Side-chain swaps in a minibinder against a Nitrospirota acylphosphatase

The starting design is a helical minibinder of 84 residues, modelled with its third and fourth helices against an acylphosphatase from a Nitrospirota bacterium. All structures here are predictions, and every verdict on binding is computed from them rather than measured.

The target, which may be one domain of the full protein: MRSGRRCRRFKSSRPDQIQRRHRLTSTWLPVASLPQPRELVAAEIVVSGDVQGVGYRAFTQRAAKELGLSGWVRNLYDGRVQVEVEGPRAKVEELLARLRRGPSLAEVTDVSVTWKTPTGSAQGFTIF

The starting binder: SREEIVREIRRILDKYKGRIISKKELRELFSQMLEAAKGDPEIARKLRILLGMFQSEKSPLVPVKEIRDNFENMVRNIEEENRQ

Computed backbone of the complex, before any changes:
């Protein structure tokens, strides 16, 4: 898809008032699983690679604060970084994109995501 | 003062040094740490986050070393934020 997220209908006319029952049965496509920008979500994110000792946790906190996300980040003893985050789905997806890149000294080889039910109680973003 | 609070929490953790504790003991330990932190809302808030983190782990047992390490990191980062 080269058009990205343009919600703009083609500027040309479309068949207005198409018979409504014509498409009632075709709404079951997986397209309904697309992110909903204001839906609150939570995620556990585990980042693998050369990601400790390179400013990854500080990078994560800055990104989360800029995006208005709540949660925390810590180093794992096996060399990975674990992030827990809550907020609007669109902002969590944007955080994921930044985490895949990481700070300049990091080498990110994998970003694993487990979606969770938000608690609704998190405030701020903490480094452990 | 914050320095006194942190020192008291370290003393509480030292009573458990080297132990691996149950989720029940985890709640008891954090109850003591939170009481020590009642004069510092920022420390208290972050301790509650830390407790939730360990409570959500699948393992029924928690090494106190992990609690101590995460607490020390938390304190260091609070101090760094305050310098900015």
């Amino acid at each position: 898809m080269r058009s990205g997220r343009r919600c703009r209908r083609f500027k040309s006319s479309r068949p207005d008032q198409i018979q409504r029952r014509h498409r009632l049965t075709s709404t079951w496509l997986p397209v309904a699983s697309l992110p909903q920008p204001r839906e609150l979500v939570a995620a556990e994110i585990v980042v693998s690679g050369d990601v400790q000792g390179v400013g990854y946790r500080a990078f994560t906190q800055r990104a989360a604060k800029e995006l208005g996300l709540s949660g925390w980040v810590r180093n794992l003893y096996d060399g990975r970084v674990q992030v827990e985050v809550e907020g609007p789905r669109a902002k969590v997806e944007e955080l994921l994109a930044r985490l895949r890149r990481g700070p300049s000294l990091a080498e990110v080889t994998d970003v694993s995501v487990t979606w969770k039910t938000p608690t609704g109680s998190a405030q701020g973003f903490t480094i452990f | 003062s914050r320095e006194e609070i942190v020192r008291e929490i370290r003393r509480i953790l030292d009573k458990y040094k080297g132990r691996i504790i149950s989720k029940k003991e985890l709640r008891e330990l954090f109850s003591q740490m939170l009481e020590a932190a009642k004069g510092d809302p920022e420390i208290a808030r972050k301790l509650r986050i830390l407790l939730g983190m360990f409570q959500s782990e699948k393992s029924p047992l928690v090494p106190v070393k992990e609690i101590r390490d995460n607490f020390e990191n938390m304190v260091r980062n609070i101090e760094e934020e305050n310098r900015q």

The binder's Ile49, Leu50, Asn70, Asn73 and Met74 gather around Phe128, the last residue of the target chain. Helix 3 also lies across the target's strand residues Trp72, Arg74 and Thr126, and the loop after it brings the binder's Glu57 up to Arg74. Helix 4 runs from the target's Tyr77, past Ile127, to Gln61 and Lys65 on a target helix. Every swap below is in the binder, and each variant is built on and compared with the best design so far.

Leu50Phe makes the modelled interaction much weaker. Leu50 rests against the target's Phe128, whereas the variant cannot be placed on the target with any confidence. Two aromatic rings can pair well, but several binder side chains already surround Phe128, and there may be no room for another rigid ring.

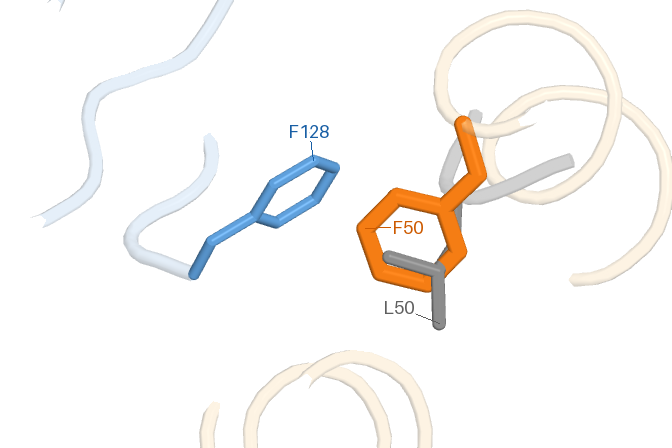
Leu50Phe beside the target's Phe128, with the old side chain in gray, the new one in orange and target residues in blue. In every panel, a dashed line is a polar contact in that particular model; the text follows the consensus of the predictions, so the two can differ.

Glu57Leu is strongly disfavored by the calculation. The loop glutamate forms a salt bridge with the target's Arg74, and with leucine there the prediction finds no reliable binding arrangement. Leucine offers the arginine neither a charge nor a hydrogen-bond acceptor, which is a likely cause.

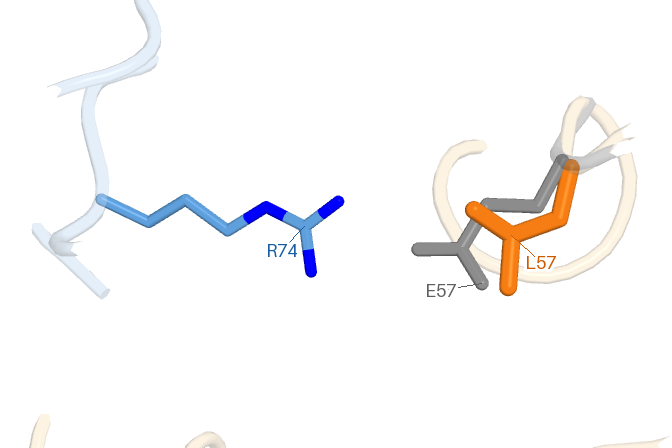
Glu57Leu near the target's Arg74, with the variant laid onto the earlier design's pose.

Arg45Gln leaves the predicted binding about where it was. In helix 3, Arg45 donates a hydrogen bond to the backbone of the target's Gln123, a residue that the shorter glutamine only grazes. Meanwhile the binder's Lys46 gains a hydrogen bond to the target's Thr126. Either this makes up for the loss or the original bond contributes little. Arg45 stays.

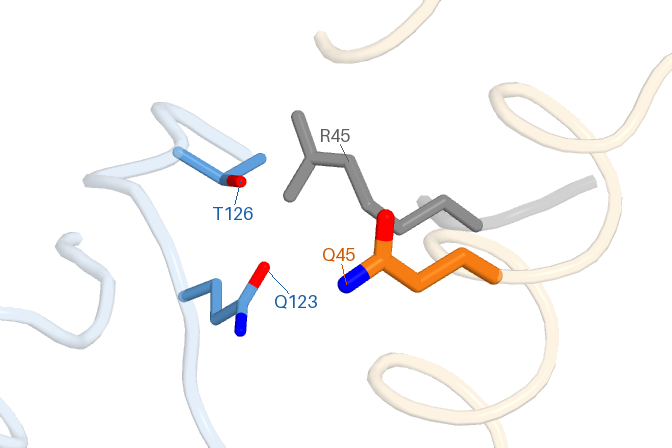
Arg45Gln with the target's Gln123 and Thr126.

Glu66Asp is expected to hurt badly. Glu66, in helix 4, lies against the target's Tyr77, and the aspartate variant has no dependable placement. The swap keeps the negative charge and removes just one methylene group, so charge alone is not enough. The extra length may be what lets the side chain lie along the tyrosine ring.

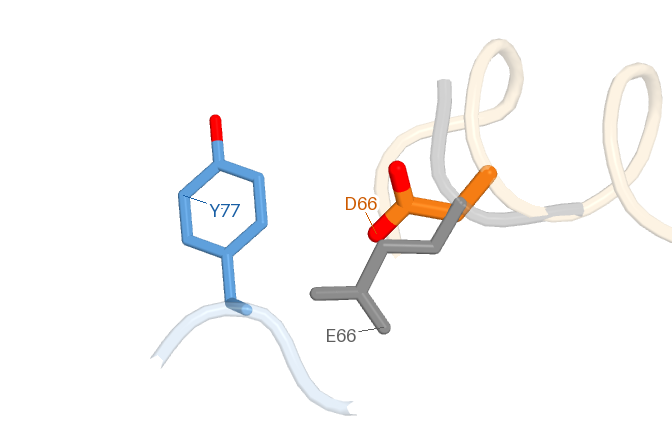
Glu66Asp next to the target's Tyr77.

With Asn77Tyr, the modelled interaction is essentially unchanged. Both the asparagine and the tyrosine sit against the target's Ile127. The larger ring is accommodated at this point on helix 4 but finds no new partner, and the swap is not carried forward.

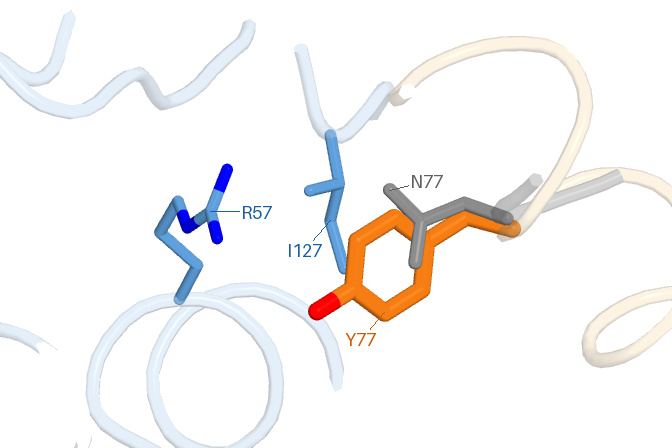
Asn77Tyr with the target's Arg57 and Ile127.

The Asp69Leu variant is expected to be a far weaker binder. Asp69, about a turn along helix 4 from Glu66, hydrogen-bonds to the target's Tyr77. Leucine has a similar branched shape but cannot make that bond, and the complex is no longer predicted with confidence. This suggests that Tyr77 needs a polar partner here more than additional hydrophobic surface.

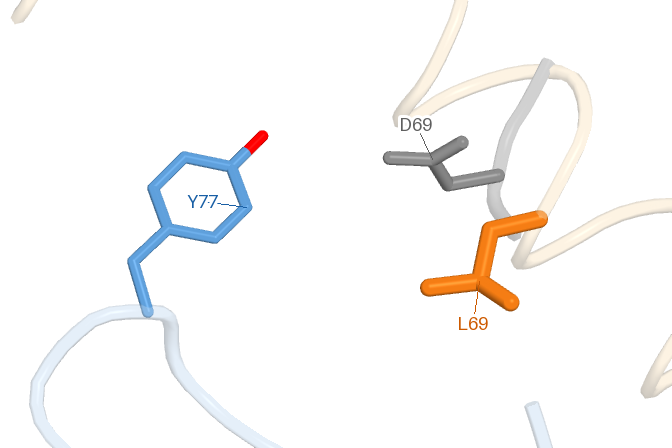
Asp69Leu beside the target's Tyr77.

The calculation heavily disfavors Asn73Gln. Asn73 is one of the helix 4 residues touching the target's Phe128, and lengthening it leaves the binder's position uncertain. The amide group is the same in both residues, so the trouble is probably geometric, with an extra methylene pushing the amide out of a close fit.

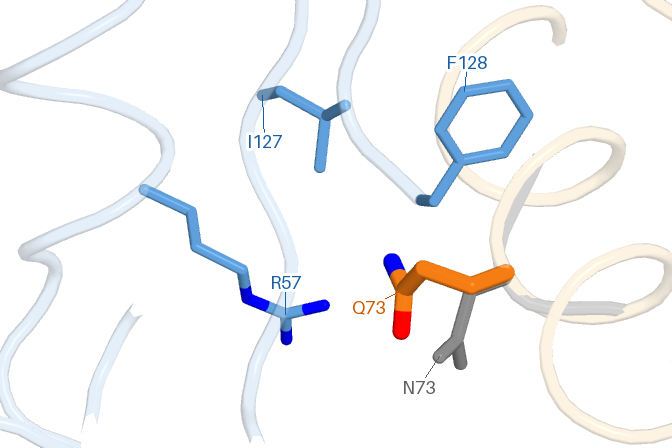
Asn73Gln with the target's Arg57, Ile127 and Phe128, the variant laid onto the earlier design's pose.

With Leu50Met, the modelled interaction gets stronger. Methionine meets the target's Phe128 just as leucine does, so the identity of the partner does not explain the gain. An unbranched, flexible chain may mold itself to the ring better than branched leucine, and much better than the bulky phenylalanine tried earlier. The variant with Met50 becomes the best design so far.

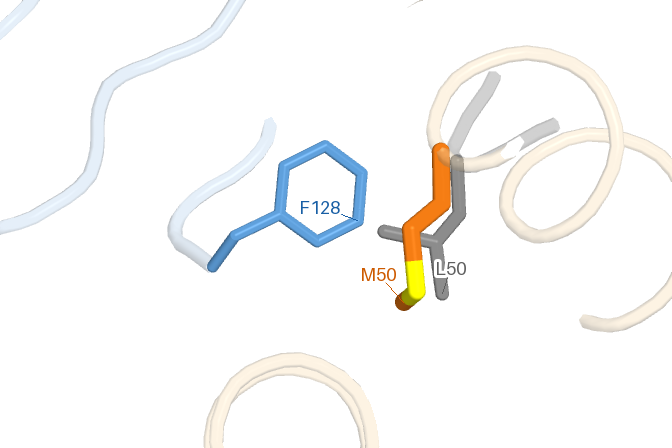
Leu50Met beside the target's Phe128.

Glu57Gln is expected neither to help nor to hurt. The salt bridge to the target's Arg74 becomes a hydrogen bond to the same residue. Set beside the large loss with leucine, this implies that the position needs a polar group able to engage the arginine, and that a full negative charge is optional. The design keeps Glu57.

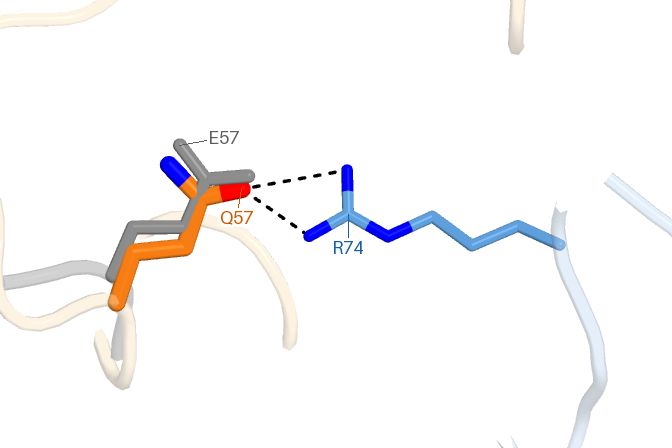
Glu57Gln with the target's Arg74.

Glu66Lys weakens the modelled interaction sharply. The glutamate's contact with the target's Tyr77 disappears, the lysine finds no lasting partner, and the binder docks in a different way. Aspartate has the charge without the length and lysine has length with the opposite charge, so the position seems to need both features of glutamate.

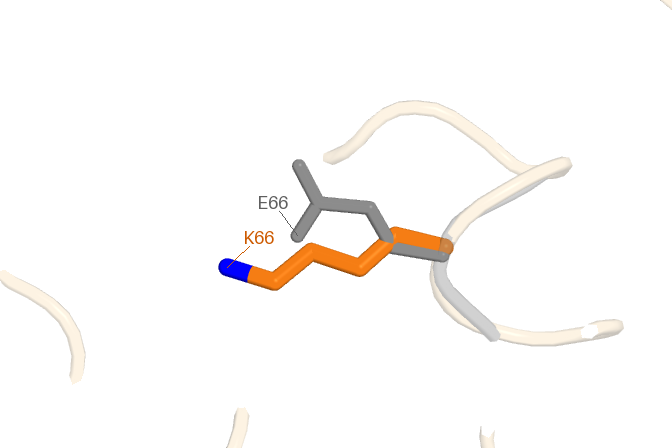
Glu66Lys, with the old binder laid onto the new pose and no target residue close enough to be drawn.

Glu28Lys makes no appreciable difference to the calculation. The position is in helix 2, and neither side chain keeps up any contact with the target. A charge reversal is evidently tolerated here, away from the interface, but it brings no benefit and is left behind.

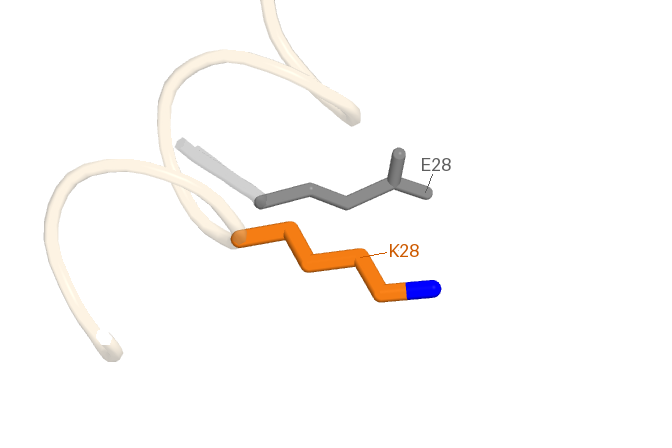
Glu28Lys, with no target residue near enough to be drawn.

Glu81His is expected to give a weaker binder. Near the end of helix 4, Glu81 makes a hydrogen bond to the target's Gln61 and a salt bridge with its Lys65. Histidine keeps neither and only brushes Lys65. Being mostly uncharged at neutral pH, it is probably a poor stand-in for a carboxylate facing a lysine.

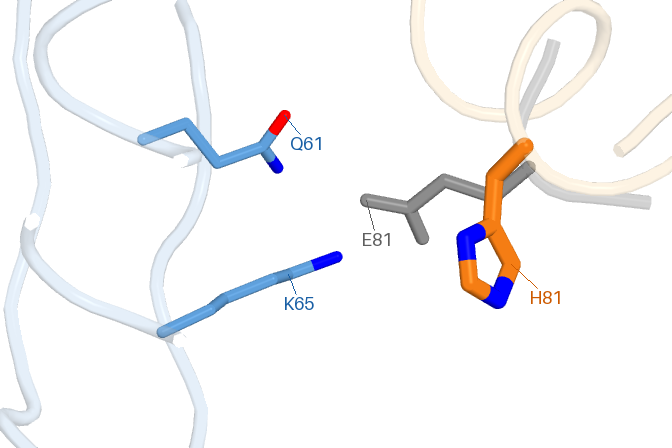
Glu81His with the target's Gln61 and Lys65.

Predicted binding holds steady with Gly39Glu. This loop position has no consistent contact with the target as either glycine or glutamate. The loop appears to accept a side chain, but the added charge has nothing on the target to pair with, and Gly39 is retained.

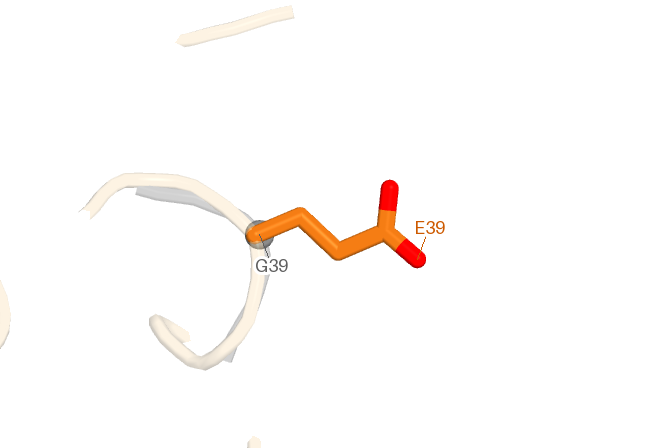
Gly39Glu, with no target residue within drawing range.

Ser56Arg is favored by the calculation. Ser56, at the end of helix 3, makes no regular contact with the target, while the much longer arginine reaches the target's Glu84 and forms a salt bridge. It also comes close to the target's Lys116, a like charge, but the attraction apparently outweighs that repulsion. The best design so far now carries both Met50 and Arg56.

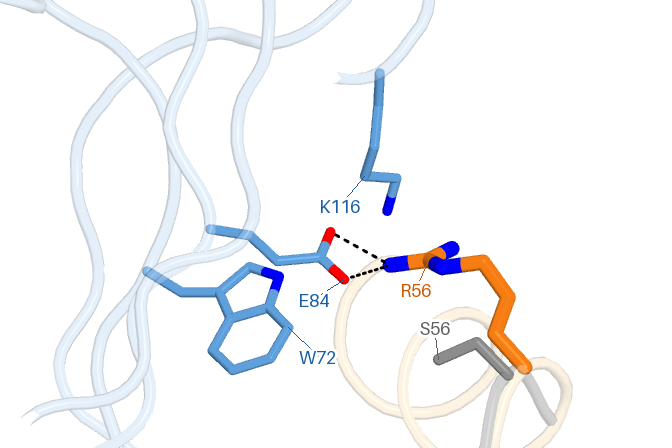
Ser56Arg with the target's Trp72, Glu84 and Lys116.

Asn77Tyr, made this time alongside Met50 and Arg56, is expected to hurt. In the best design so far, Asn77 hydrogen-bonds to the target's Gln61 as well as touching Ile127, and tyrosine keeps only the Ile127 contact. The binder's Asn73 also loses a hydrogen bond to the backbone of the target's Phe128, although the binder's Lys46 gains one to Thr126. Neither lost bond is seen in the starting design, which may be why the same swap is neutral there. The cost of a swap can change as the rest of the interface changes.

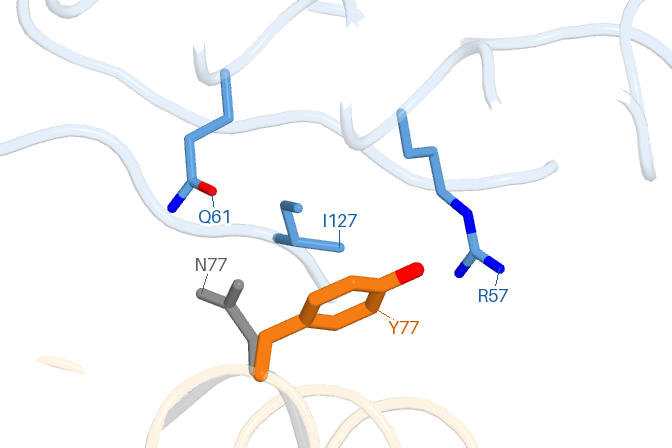
Asn77Tyr with the target's Arg57, Gln61 and Ile127.

Glu66Lys, repeated with Arg56 present, again makes the modelled interaction much weaker. The contact with the target's Tyr77 is lost and the binder shifts. Its Glu57 and Met53 both come away from the target's Arg74, and its Lys46 moves from Thr126 to Phe128. The binder's Asn70 picks up a hydrogen bond to Arg74 and its Arg56 touches the target's Thr119, but these do not make good the losses. Glu66 seems to help hold the whole binder in register.

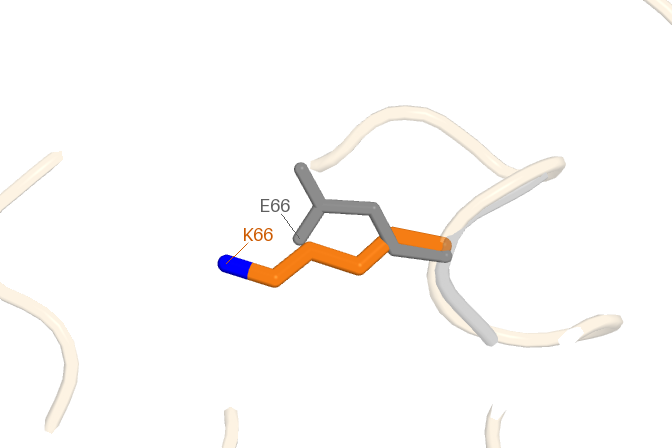
Glu66Lys, with the old binder laid onto the new pose and no target residue close enough to appear.

Met53Glu is expected to do severe harm to binding. Met53, in helix 3, lies over the target's Trp72 and Arg74, and with glutamate there is no trustworthy model of the complex. An acid next to an arginine might look attractive, but methionine is covering the tryptophan ring as well. Burying a charge against that ring probably costs more than any pairing with Arg74 could return.

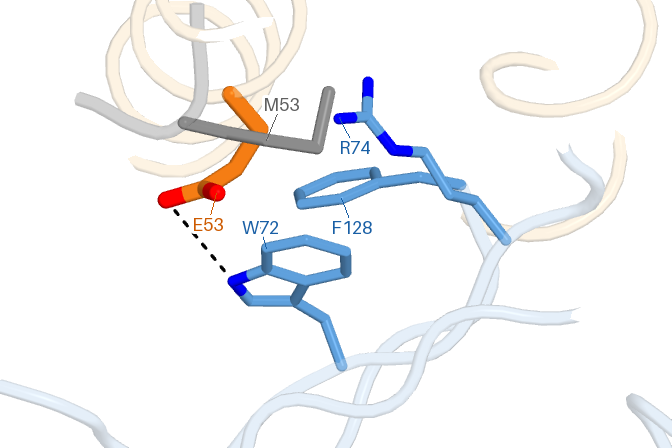
Met53Glu with the target's Trp72, Arg74 and Phe128.

Asn73Gln, now made in the design with Met50 and Arg56, is once more strongly disfavored. Here Asn73 both touches the target's Phe128 and hydrogen-bonds to its backbone, and the glutamine variant fails to settle convincingly on the target. A similar result in both settings supports the inference that this spot fits the shorter amide closely.

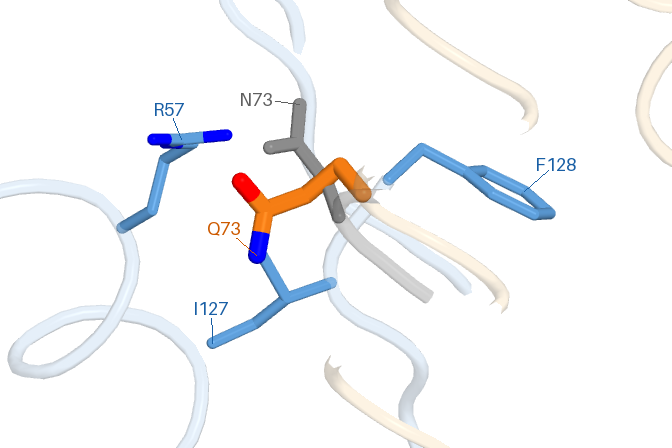
Asn73Gln with the target's Arg57, Ile127 and Phe128.

With Glu81Trp, the modelled interaction gets weaker. Tryptophan leans against the target's Lys65 but gives up the salt bridge to it and the hydrogen bond to Gln61. A new hydrogen bond from the binder's Lys46 to the target's Thr126 does not offset this. As with histidine, a ring appears to be a poorer match for this polar pair than the carboxylate is.

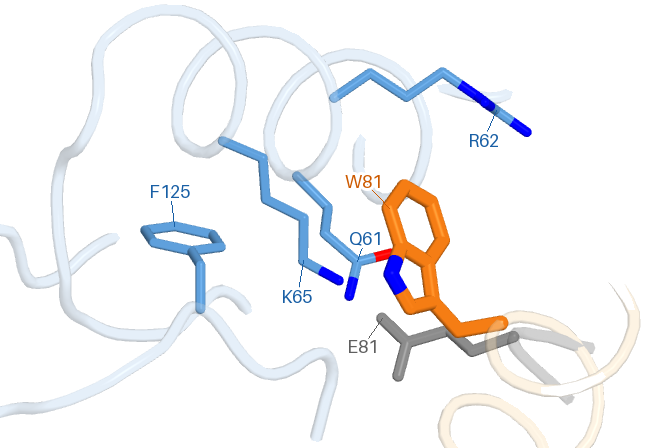
Glu81Trp with the target's Gln61, Arg62, Lys65 and Phe125.

The best design overall is Leu50Met + Ser56Arg, with each swap having earned its place in a separate variant. Its interface is predicted with confidence, and it is expected to be a much stronger binder than the starting design.

The final binder: SREEIVREIRRILDKYKGRIISKKELRELFSQMLEAAKGDPEIARKLRIMLGMFQREKSPLVPVKEIRDNFENMVRNIEEENRQ

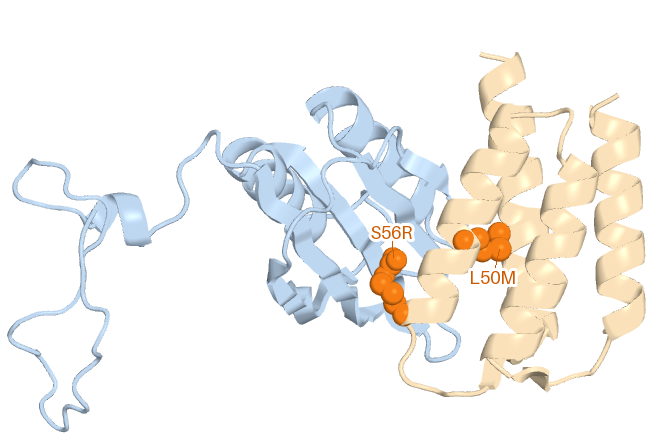
The whole final complex, with the target in pale blue, the binder in pale orange and the side chains changed by Leu50Met and Ser56Arg as orange spheres.

Against this target, the predictions favor a close-fitting enclosure for its Phe128, with hydrophobic cover extending over its Trp72. On the binder, that means flexible methionines at positions 50 and 53 and the short amide of Asn73, which also reaches the backbone of Phe128. The binder's Ile49, Asn70 and Met74 complete the enclosure, although no variant tests them.

Around this core, the predictions favor polar side chains of the right reach. The target's Tyr77 is best served by the binder's Glu66 and Asp69, and its Arg74 by glutamate or glutamine at binder position 57. The target's Gln61 and Lys65 suit a glutamate at position 81, with Asn77 adding a hydrogen bond to Gln61. An arginine at position 56 extends the interface to the target's Glu84. Binder positions 28, 39 and 45 tolerate the swaps tried, with no predicted gain.

The changes to avoid, according to the calculations, are phenylalanine at binder position 50, a buried acid at 53, leucine in place of the polar groups at 57 or 69, a shorter or positive side chain at 66, and a longer amide at 73. Aromatic rings that displace hydrogen bonds at 77 or 81 carry a smaller but clear predicted cost. Even a swap that looks conservative needs care here, since a single methylene more at 73 or less at 66 is enough to make the predicted complex unreliable.